Side-chain requirements of a minibinder against an ImmA/IrrE family metallo-endopeptidase

The chosen site on this Bacillaceae ImmA/IrrE family metallo-endopeptidase presents a binder with mixed chemistry. Its strands and proline-rich loops expose aliphatic and aromatic surface alongside several acidic side chains and an arginine. A binder has to cover the nonpolar patches without stranding the charged and polar groups between them.

Target sequence: MRSIETSQLLKVALDEGIVIEYWDFPPPLEAVYLFEPGLPPNIGLSKRILETPAYFRCVLAEELGHHFTTVGPCISRQTMSYHERLNVSKVEYKAMKWAAEFLIPFKDIKRAVLWECYWTQYHLAEYFDVTLEMIKFRLGLPDVIELVKYTKAAKYG

Starting binder, a 63-residue design with two helices: MKDLTAAELRAANKEFWDQNYDRAAELLEENAGDDPEYNEDLDAAMQQVVQWFLDFLREKMLQ

Co-folded model of the target and the binder:
Amino acid sequence: MRSIETSQLLKVALDEGIVIEYWDFPPPLEAVYLFEPGLPPNIGLSKRILETPAYFRCVLAEELGHHFTTVGPCISRQTMSYHERLNVSKVEYKAMKWAAEFLIPFKDIKRAVLWECYWTQYHLAEYFDVTLEMIKFRLGLPDVIELVKYTKAAKYG
Amino acid sequence: MKDLTAAELRAANKEFWDQNYDRAAELLEENAGDDPEYNEDLDAAMQQVVQWFLDFLREKMLQ
Repeated sequence: MRSIETSQLLKVALDEGIVIEYWDFPPPLEAVYLFEPGLPPNIGLSKRILETPAYFRCVLAEELGHHFTTVGPCISRQTMSYHERLNVSKVEYKAMKWAAEFLIPFKDIKRAVLWECYWTQYHLAEYFDVTLEMIKFRLGLPDVIELVKYTKAAKYG
Repeated sequence: MKDLTAAELRAANKEFWDQNYDRAAELLEENAGDDPEYNEDLDAAMQQVVQWFLDFLREKMLQ
């Protein structure tokens, strides 16, 4: 199964009228989503992340997630590392959920789980070409939690 | 108050960062702390920098 491509994310942005800009942000700021009346919706992305395609896609998808799940003002989030975001707000959770479901559709992760006898989070990250943190987040969502419970029950039942 | 076009937004972005990069970098560095894991002060500092940019854009819309 092929991963979601960067061009698909960029097309979503174009279809929504989102202006994408690449900036030299001071570290550790890596991305910004801004919207309010009078501005075109816009995503700023650090030039630093361009050389890491899996990370770039995860960052861009989360900014798109803010666009689709948040009504109102600017939102800035720097890093997508699960280890660094222990207290995720409801707003951030909704954006992360959108990004995870877009990059790792349930149909595709269901197929991967059913056809592979062993899954490590590392193997999933490689297969979907996303960060390990994105995989950890996706696996913690209710639909996957239920899939794993069902699969374990079927194996032992 | 006027709407900004995409071209005006890109120009404002360049102007803001040309004028404010060092100031923003200093604020983020001052609030980074010794532990890079989770840092509420750094997160607040980043939000403040984004607020500076939003305020800058609002000023442009008042022109």

All structures and changes in binding described here come from computational prediction, not from experiment. Mutations always refer to the binder, and each mutant is built on and compared with the incumbent, the best design up to that point.

E37K, in helix 2, comes out about level with the starting design in the prediction. The original glutamate only grazes the target's Glu84, whereas lysine rests against it. Replacing a like charge with an opposite one looks attractive but brings no evident benefit, and the mutation is not kept.

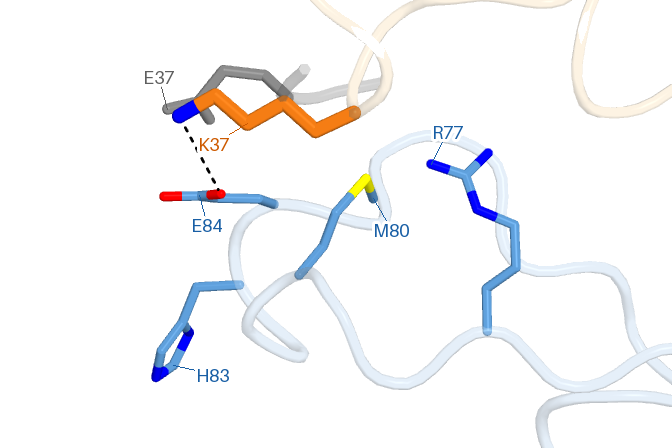
E37K near target Arg77, Met80, His83 and Glu84, with the old side chain gray, the new one orange and target residues blue. The close-ups each come from a single predicted structure, whose polar contacts are dashed; the discussion ignores those that don't recur across predictions.

E37Q also draws level with the incumbent. Glutamine removes the charge, keeps roughly the same shape and makes the same glancing contact with target Glu84. Any repulsion between the two glutamates appears to cost little.

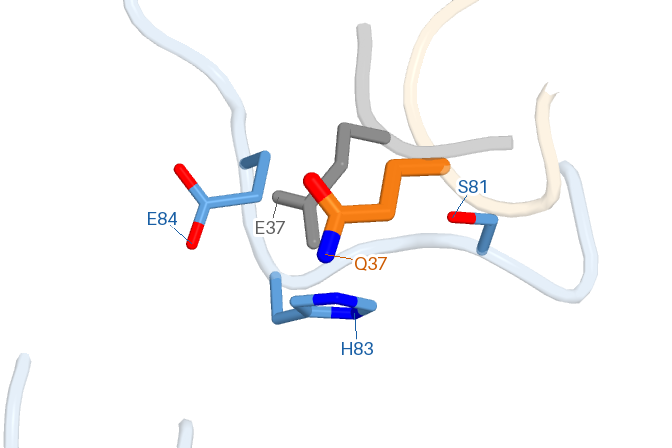
E37Q with target Ser81, His83 and Glu84.

With E37R the prediction is again essentially unchanged, and Glu37 stays. Arginine lies against target Glu84 and forms a salt bridge with it. Acidic, neutral and basic residues thus perform alike here, perhaps because an ion pair at the margin of an interface competes with water.

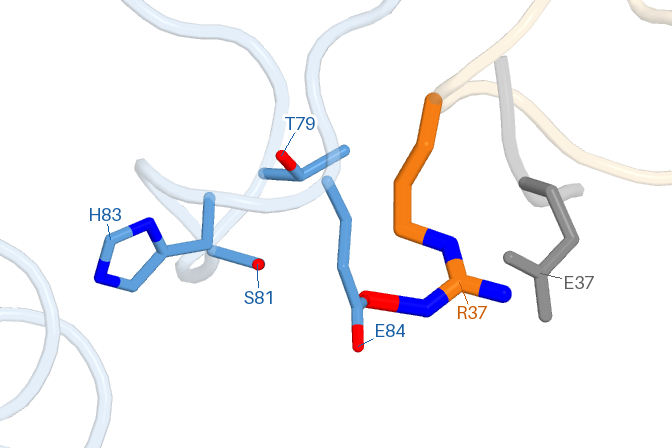
E37R with target Thr79, Ser81, His83 and Glu84.

The helix 2 mutant D43G, M46R, L54G comes out far behind. Glycine at 43 gives up a salt bridge to target Arg77, and glycine at 54 loses the leucine's contact with target Glu36. Arg46 still meets the target's Pro28 but trades Leu29 for Met80. A charge on a nonpolar patch and two helix-weakening glycines are all plausible causes, and they cannot be separated.

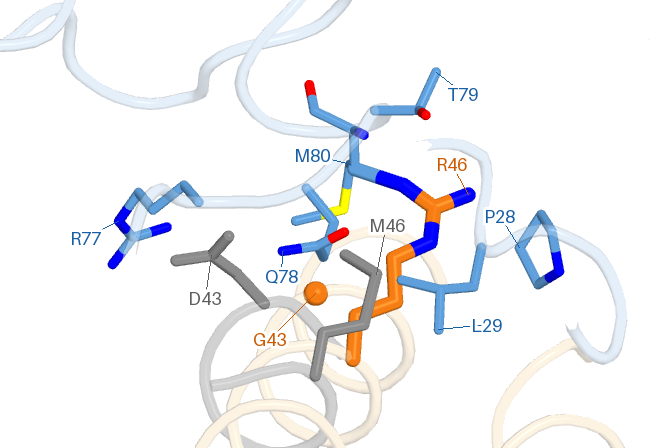
M46R and D43G with target Pro28, Leu29, Arg77 and Met80.

Combining E29A in helix 1 with Y38L and M46K in helix 2 also puts the design far behind. Neither binder position 29 nor 38 has much contact with the target before or after. Lys46 keeps the target's Pro28 but loses Leu29, and contacts with target Val19, Val32 and Glu36 disappear elsewhere. Suspicion falls on the lysine, although the other mutations could affect the binder's fold.

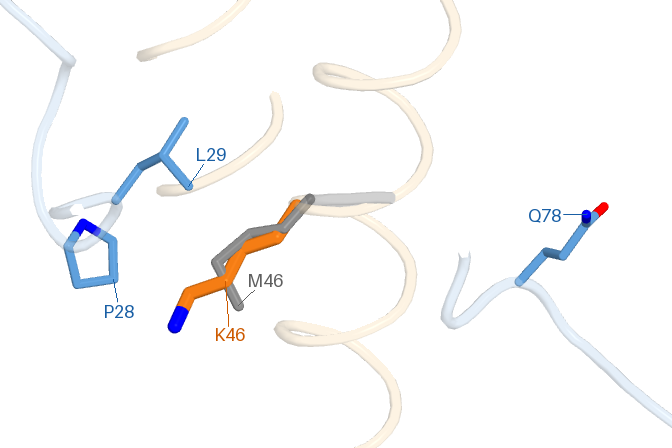
M46K with target Pro28, Leu29 and Gln78.

L4S in the N-terminal loop, W17S in helix 1 and M46Q together fall far behind in the prediction. In the incumbent, Leu4 touches target Leu39, Trp17 covers target Trp23, Phe25 and Pro26, and Met46 sits on target Pro28 and Leu29. The mutant cannot be placed reliably on the target, so its contacts are unknown. Making three separate hydrophobic anchors polar probably removes too much of the interface.

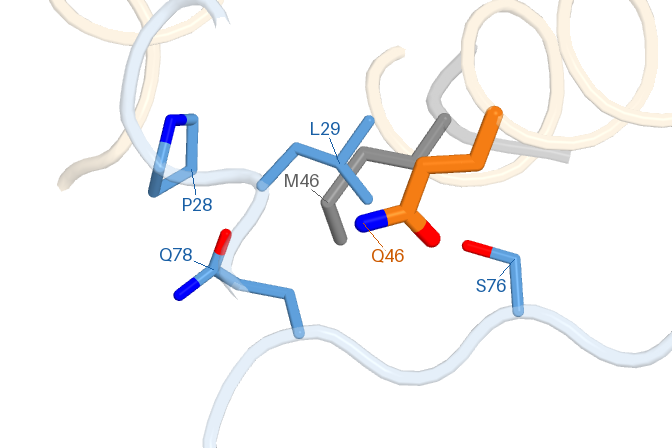
M46Q, overlaid on the earlier design's pose, with target Pro28, Leu29, Ser76 and Gln78.

M61R, near the end of helix 2, comes out ahead and becomes the incumbent. Methionine lies against the target's Gly38 and Leu39. Arginine preserves that contact and adds a salt bridge to target Glu36 and a hydrogen bond to the backbone of target Pro37. It appears to suit this loop because its aliphatic stem covers nonpolar surface while its guanidinium group reaches oxygen atoms. Elsewhere, binder Asn13 gains a hydrogen bond to target Glu21, and Met46 shifts from target Pro28 toward Ile75.

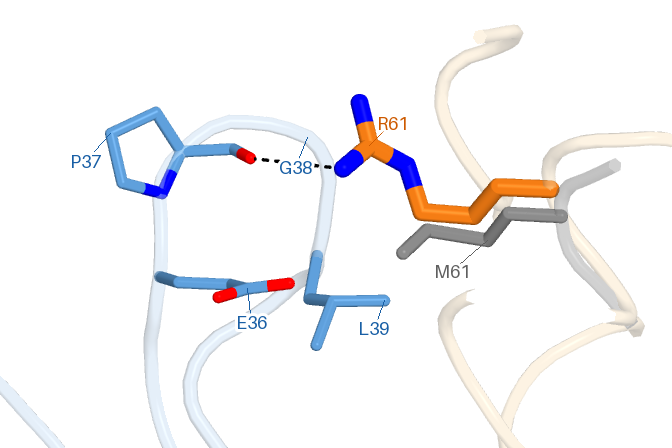
M61R with target Glu36, Pro37, Gly38 and Leu39.

D43S neither gains nor loses ground and is not adopted at this stage. Serine gives up the aspartate's salt bridge with target Arg77 and merely brushes target Gln78. That ion pair seems dispensable, which makes its loss an unlikely sole explanation for the earlier mutant containing D43G.

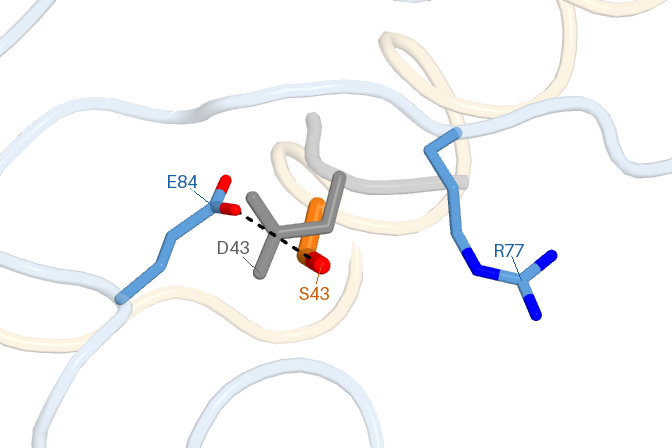
D43S with target Arg77 and Glu84.

L9W, in helix 1, comes out far behind. Leucine fits among the target's Val19, Pro40 and Asn42, whereas tryptophan keeps only Asn42 and reaches toward Leu34. The hydrogen bond from binder Asn13 to target Glu21 is also lost. The rigid indole is probably a poor match for a niche that a branched aliphatic group fills well.

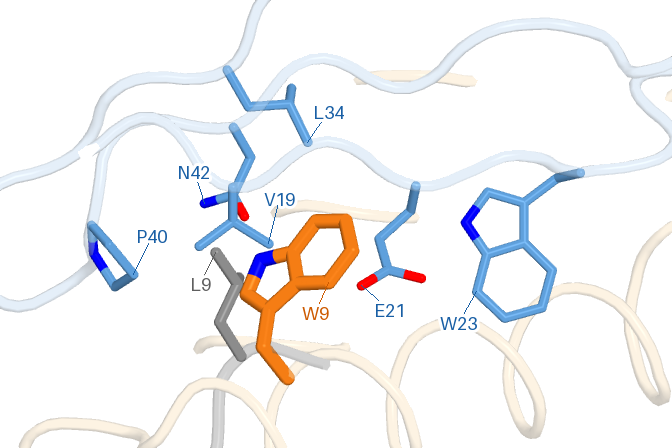
L9W with target Val19, Leu34, Pro40 and Asn42.

The prediction places the helix 2 combination E37P, Y38N, M46K behind the incumbent. Pro37 in the binder loses the glutamate's contact with target Met80, and Asn38 remains peripheral. Methionine at 46 contacts target Leu29, Ile75 and Arg77, but lysine only skims target Pro28 and Gln78. This again suggests that position 46 needs a nonpolar residue, though the proline may also disturb the helix.

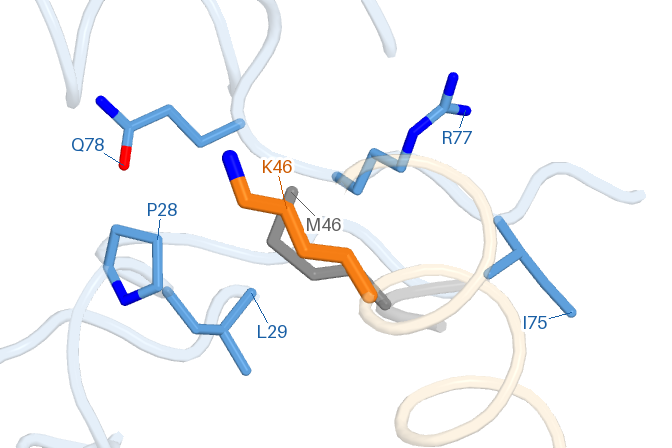
M46K with target Pro28, Leu29, Ile75, Arg77 and Gln78.

Y21R and A25F in helix 1, together with E37M, also come out behind. Tyr21 lies across the target's Asp24, Phe25 and Pro26, while arginine retains only a faint contact with Asp24. The binder's new Phe25 touches target Pro26 as the alanine does, and Met37 moves from target Met80 to Ser81. Losing the tyrosine's aromatic face is a likely cause, but it is not tested alone.

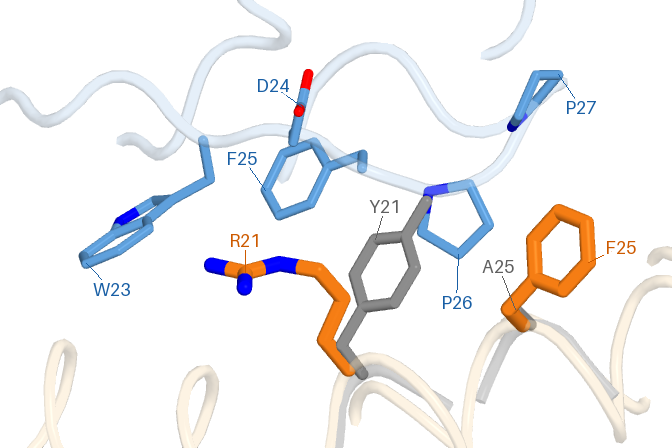
Y21R and A25F with target Trp23, Asp24, Phe25 and Pro26.

A32M, in the loop between the helices, combined with D43S and V50L in helix 2, moves ahead in the prediction, and all three are carried forward. Met32 reaches target Pro28, which the alanine does not engage. Leu50 keeps the target's Pro73 and Ile75 and exchanges Val32 for Cys74. Ser43 loses the salt bridge to target Arg77, and Arg61 loses its own to target Glu36. Since D43S alone is neutral, the gain probably comes from one or both of the larger hydrophobic residues.

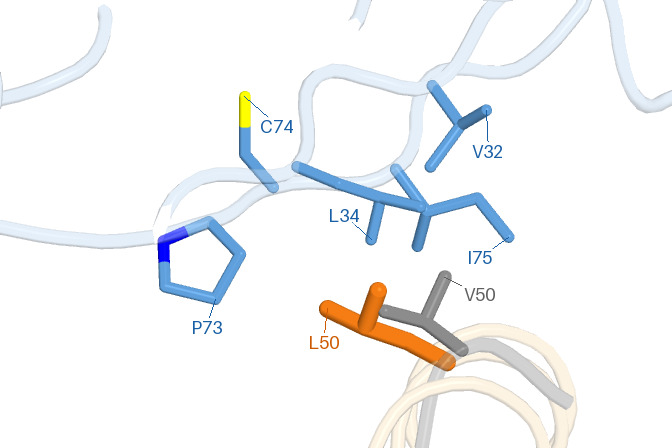
V50L with target Val32, Pro73, Cys74 and Ile75.

R61F comes out far behind this new incumbent. Phenylalanine keeps the target's Leu39 but loses Gly38 and cannot hydrogen-bond to the backbone of Pro37. The binder's N-terminal loop also lets go of target Gly38, including the backbone hydrogen bond from Leu4. Both methionine and arginine preserve that bond, which suggests that a flexible chain fits here better than a rigid ring.

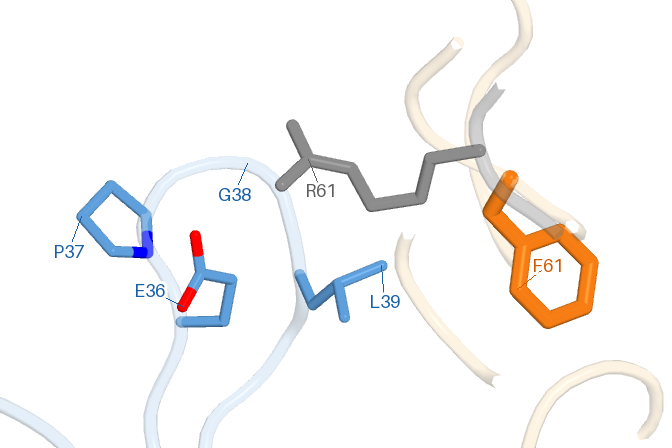
R61F with target Glu36, Pro37, Gly38 and Leu39.

L9H likewise leaves the design far behind. Histidine forms a hydrogen bond with target Asn42 but gives up the leucine's contact with target Pro40. Both ring substitutions at this position lose Pro40, so aliphatic shape seems to matter more than an added polar interaction.

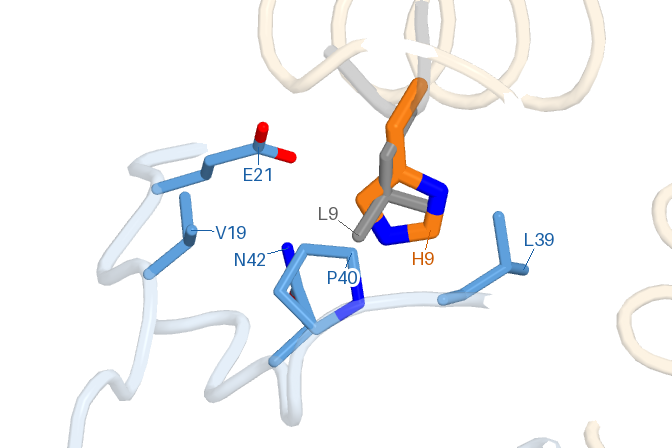
L9H with target Val19, Pro40 and Asn42.

The mutant carrying D3Q in the N-terminal loop and N13F and K14N in helix 1 trails far behind in the prediction. Gln3 still touches target Gly38, and Asn14 still touches target Trp23. Phe13 contacts target Trp23 and Asn42 but cannot replace the asparagine's hydrogen bond to target Glu21. A carboxylate left beside a nonpolar ring may account for part of the loss.

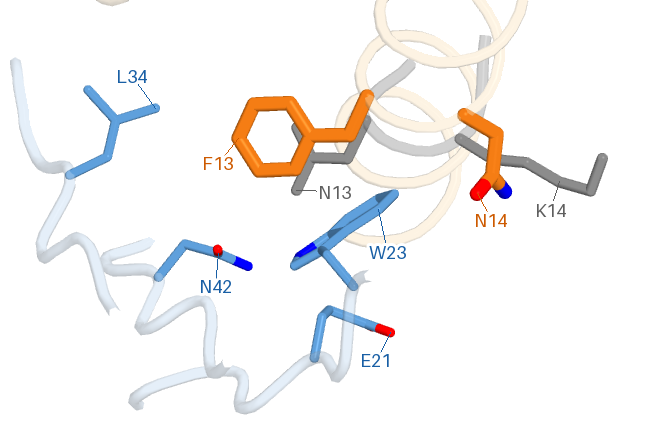
N13F and K14N with target Glu21, Trp23, Leu34 and Asn42.

K14N alone comes out behind, though by less than the triple mutant, so D3Q or N13F probably adds to that deficit. Both lysine and asparagine touch target Trp23, and the local contacts do not explain the difference. Lysine's longer chain or greater helix propensity may help. Farther away, Met46 loses target Ile75 and Ser76, while Arg61 regains its salt bridge to target Glu36.

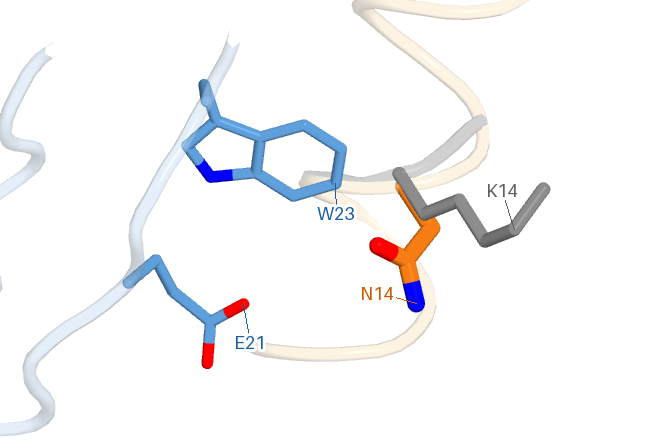
K14N with target Glu21 and Trp23.

R58K, in helix 2, falls behind despite conserving the charge. Arginine forms a salt bridge with target Glu36, whereas lysine makes no lasting contact with the target, and contacts around Met46 rearrange. The reach and hydrogen-bonding geometry of the guanidinium group appear to count for more than charge alone.

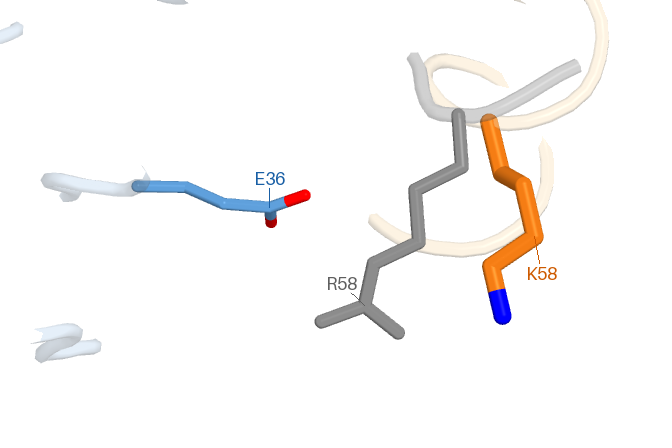
R58K with target Glu36.

R10D in helix 1, with E37L and R61F, comes out far behind. No dependable bound arrangement is predicted. In the incumbent, Arg10 touches target Val19, hydrogen-bonds to the backbone of target Ile20 and pairs with target Glu21, which aspartate would be expected to repel. Glu37 lies by target Arg77 and Met80. R61F is already very costly by itself, so the share of the other two mutations is unknown.

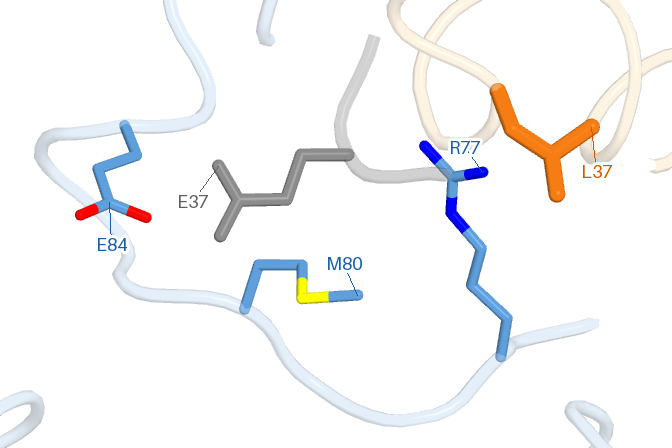
E37L, overlaid on the earlier design's pose, with target Arg77, Met80 and Glu84.

F53Q, in helix 2, comes out ahead in the prediction and is kept. Glutamine touches target Leu34 just as phenylalanine does, so that contact does not explain the gain. Elsewhere, Met46 meets target Pro28, Leu50 meets Val32 and Leu54 meets Ile75, while Met46 leaves target Ile75 and Ser76 and Arg10 loses its salt bridge to target Glu21. The slimmer side chain may let helix 2 settle more comfortably.

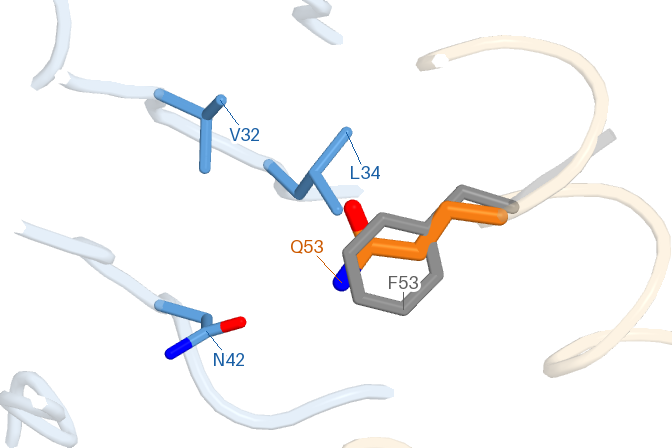
F53Q with target Val32, Leu34 and Asn42.

The best design overall carries A32M, D43S, V50L, F53Q and M61R. It comes out far ahead of the starting design in the prediction, and its interface is modelled with confidence.

Final sequence: MKDLTAAELRAANKEFWDQNYDRAAELLEENMGDDPEYNEDLSAAMQQVLQWQLDFLREKRLQ

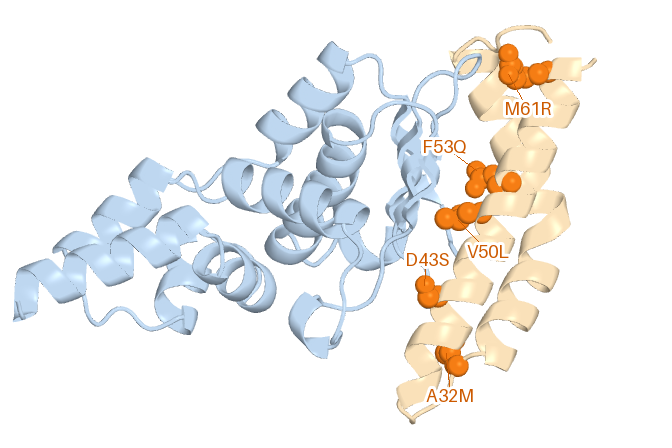
The final complex, with the target pale blue, the binder pale orange and side chains that differ from the start shown as orange spheres.

The predictions favor a binder that covers this target's nonpolar patches with well-fitted side chains. Leucine at 9, against target Val19, Pro40 and Asn42, has the most direct support. Evidence from combined mutations favors Leu4 on target Leu39, aromatic residues at 17 and 21 over the target's Trp23 to Pro26 stretch, methionines at 32 and 46 around target Pro28 and Leu29, and leucines at 50 and 54 near target Ile75. Beside target Leu34, glutamine at 53 is preferred to phenylalanine.

Among polar residues, the predictions favor arginines at 58 and 61 facing the target's Glu36 loop and lysine at 14 beside target Trp23. With less certainty, they also favor Asn13 and Arg10 near target Glu21. Charge pairing at binder positions 37 and 43 makes little predicted difference. The changes to avoid are aromatic rings at 9 and 61, lysine at 58, asparagine at 14 and, probably, charged or polar residues at 46.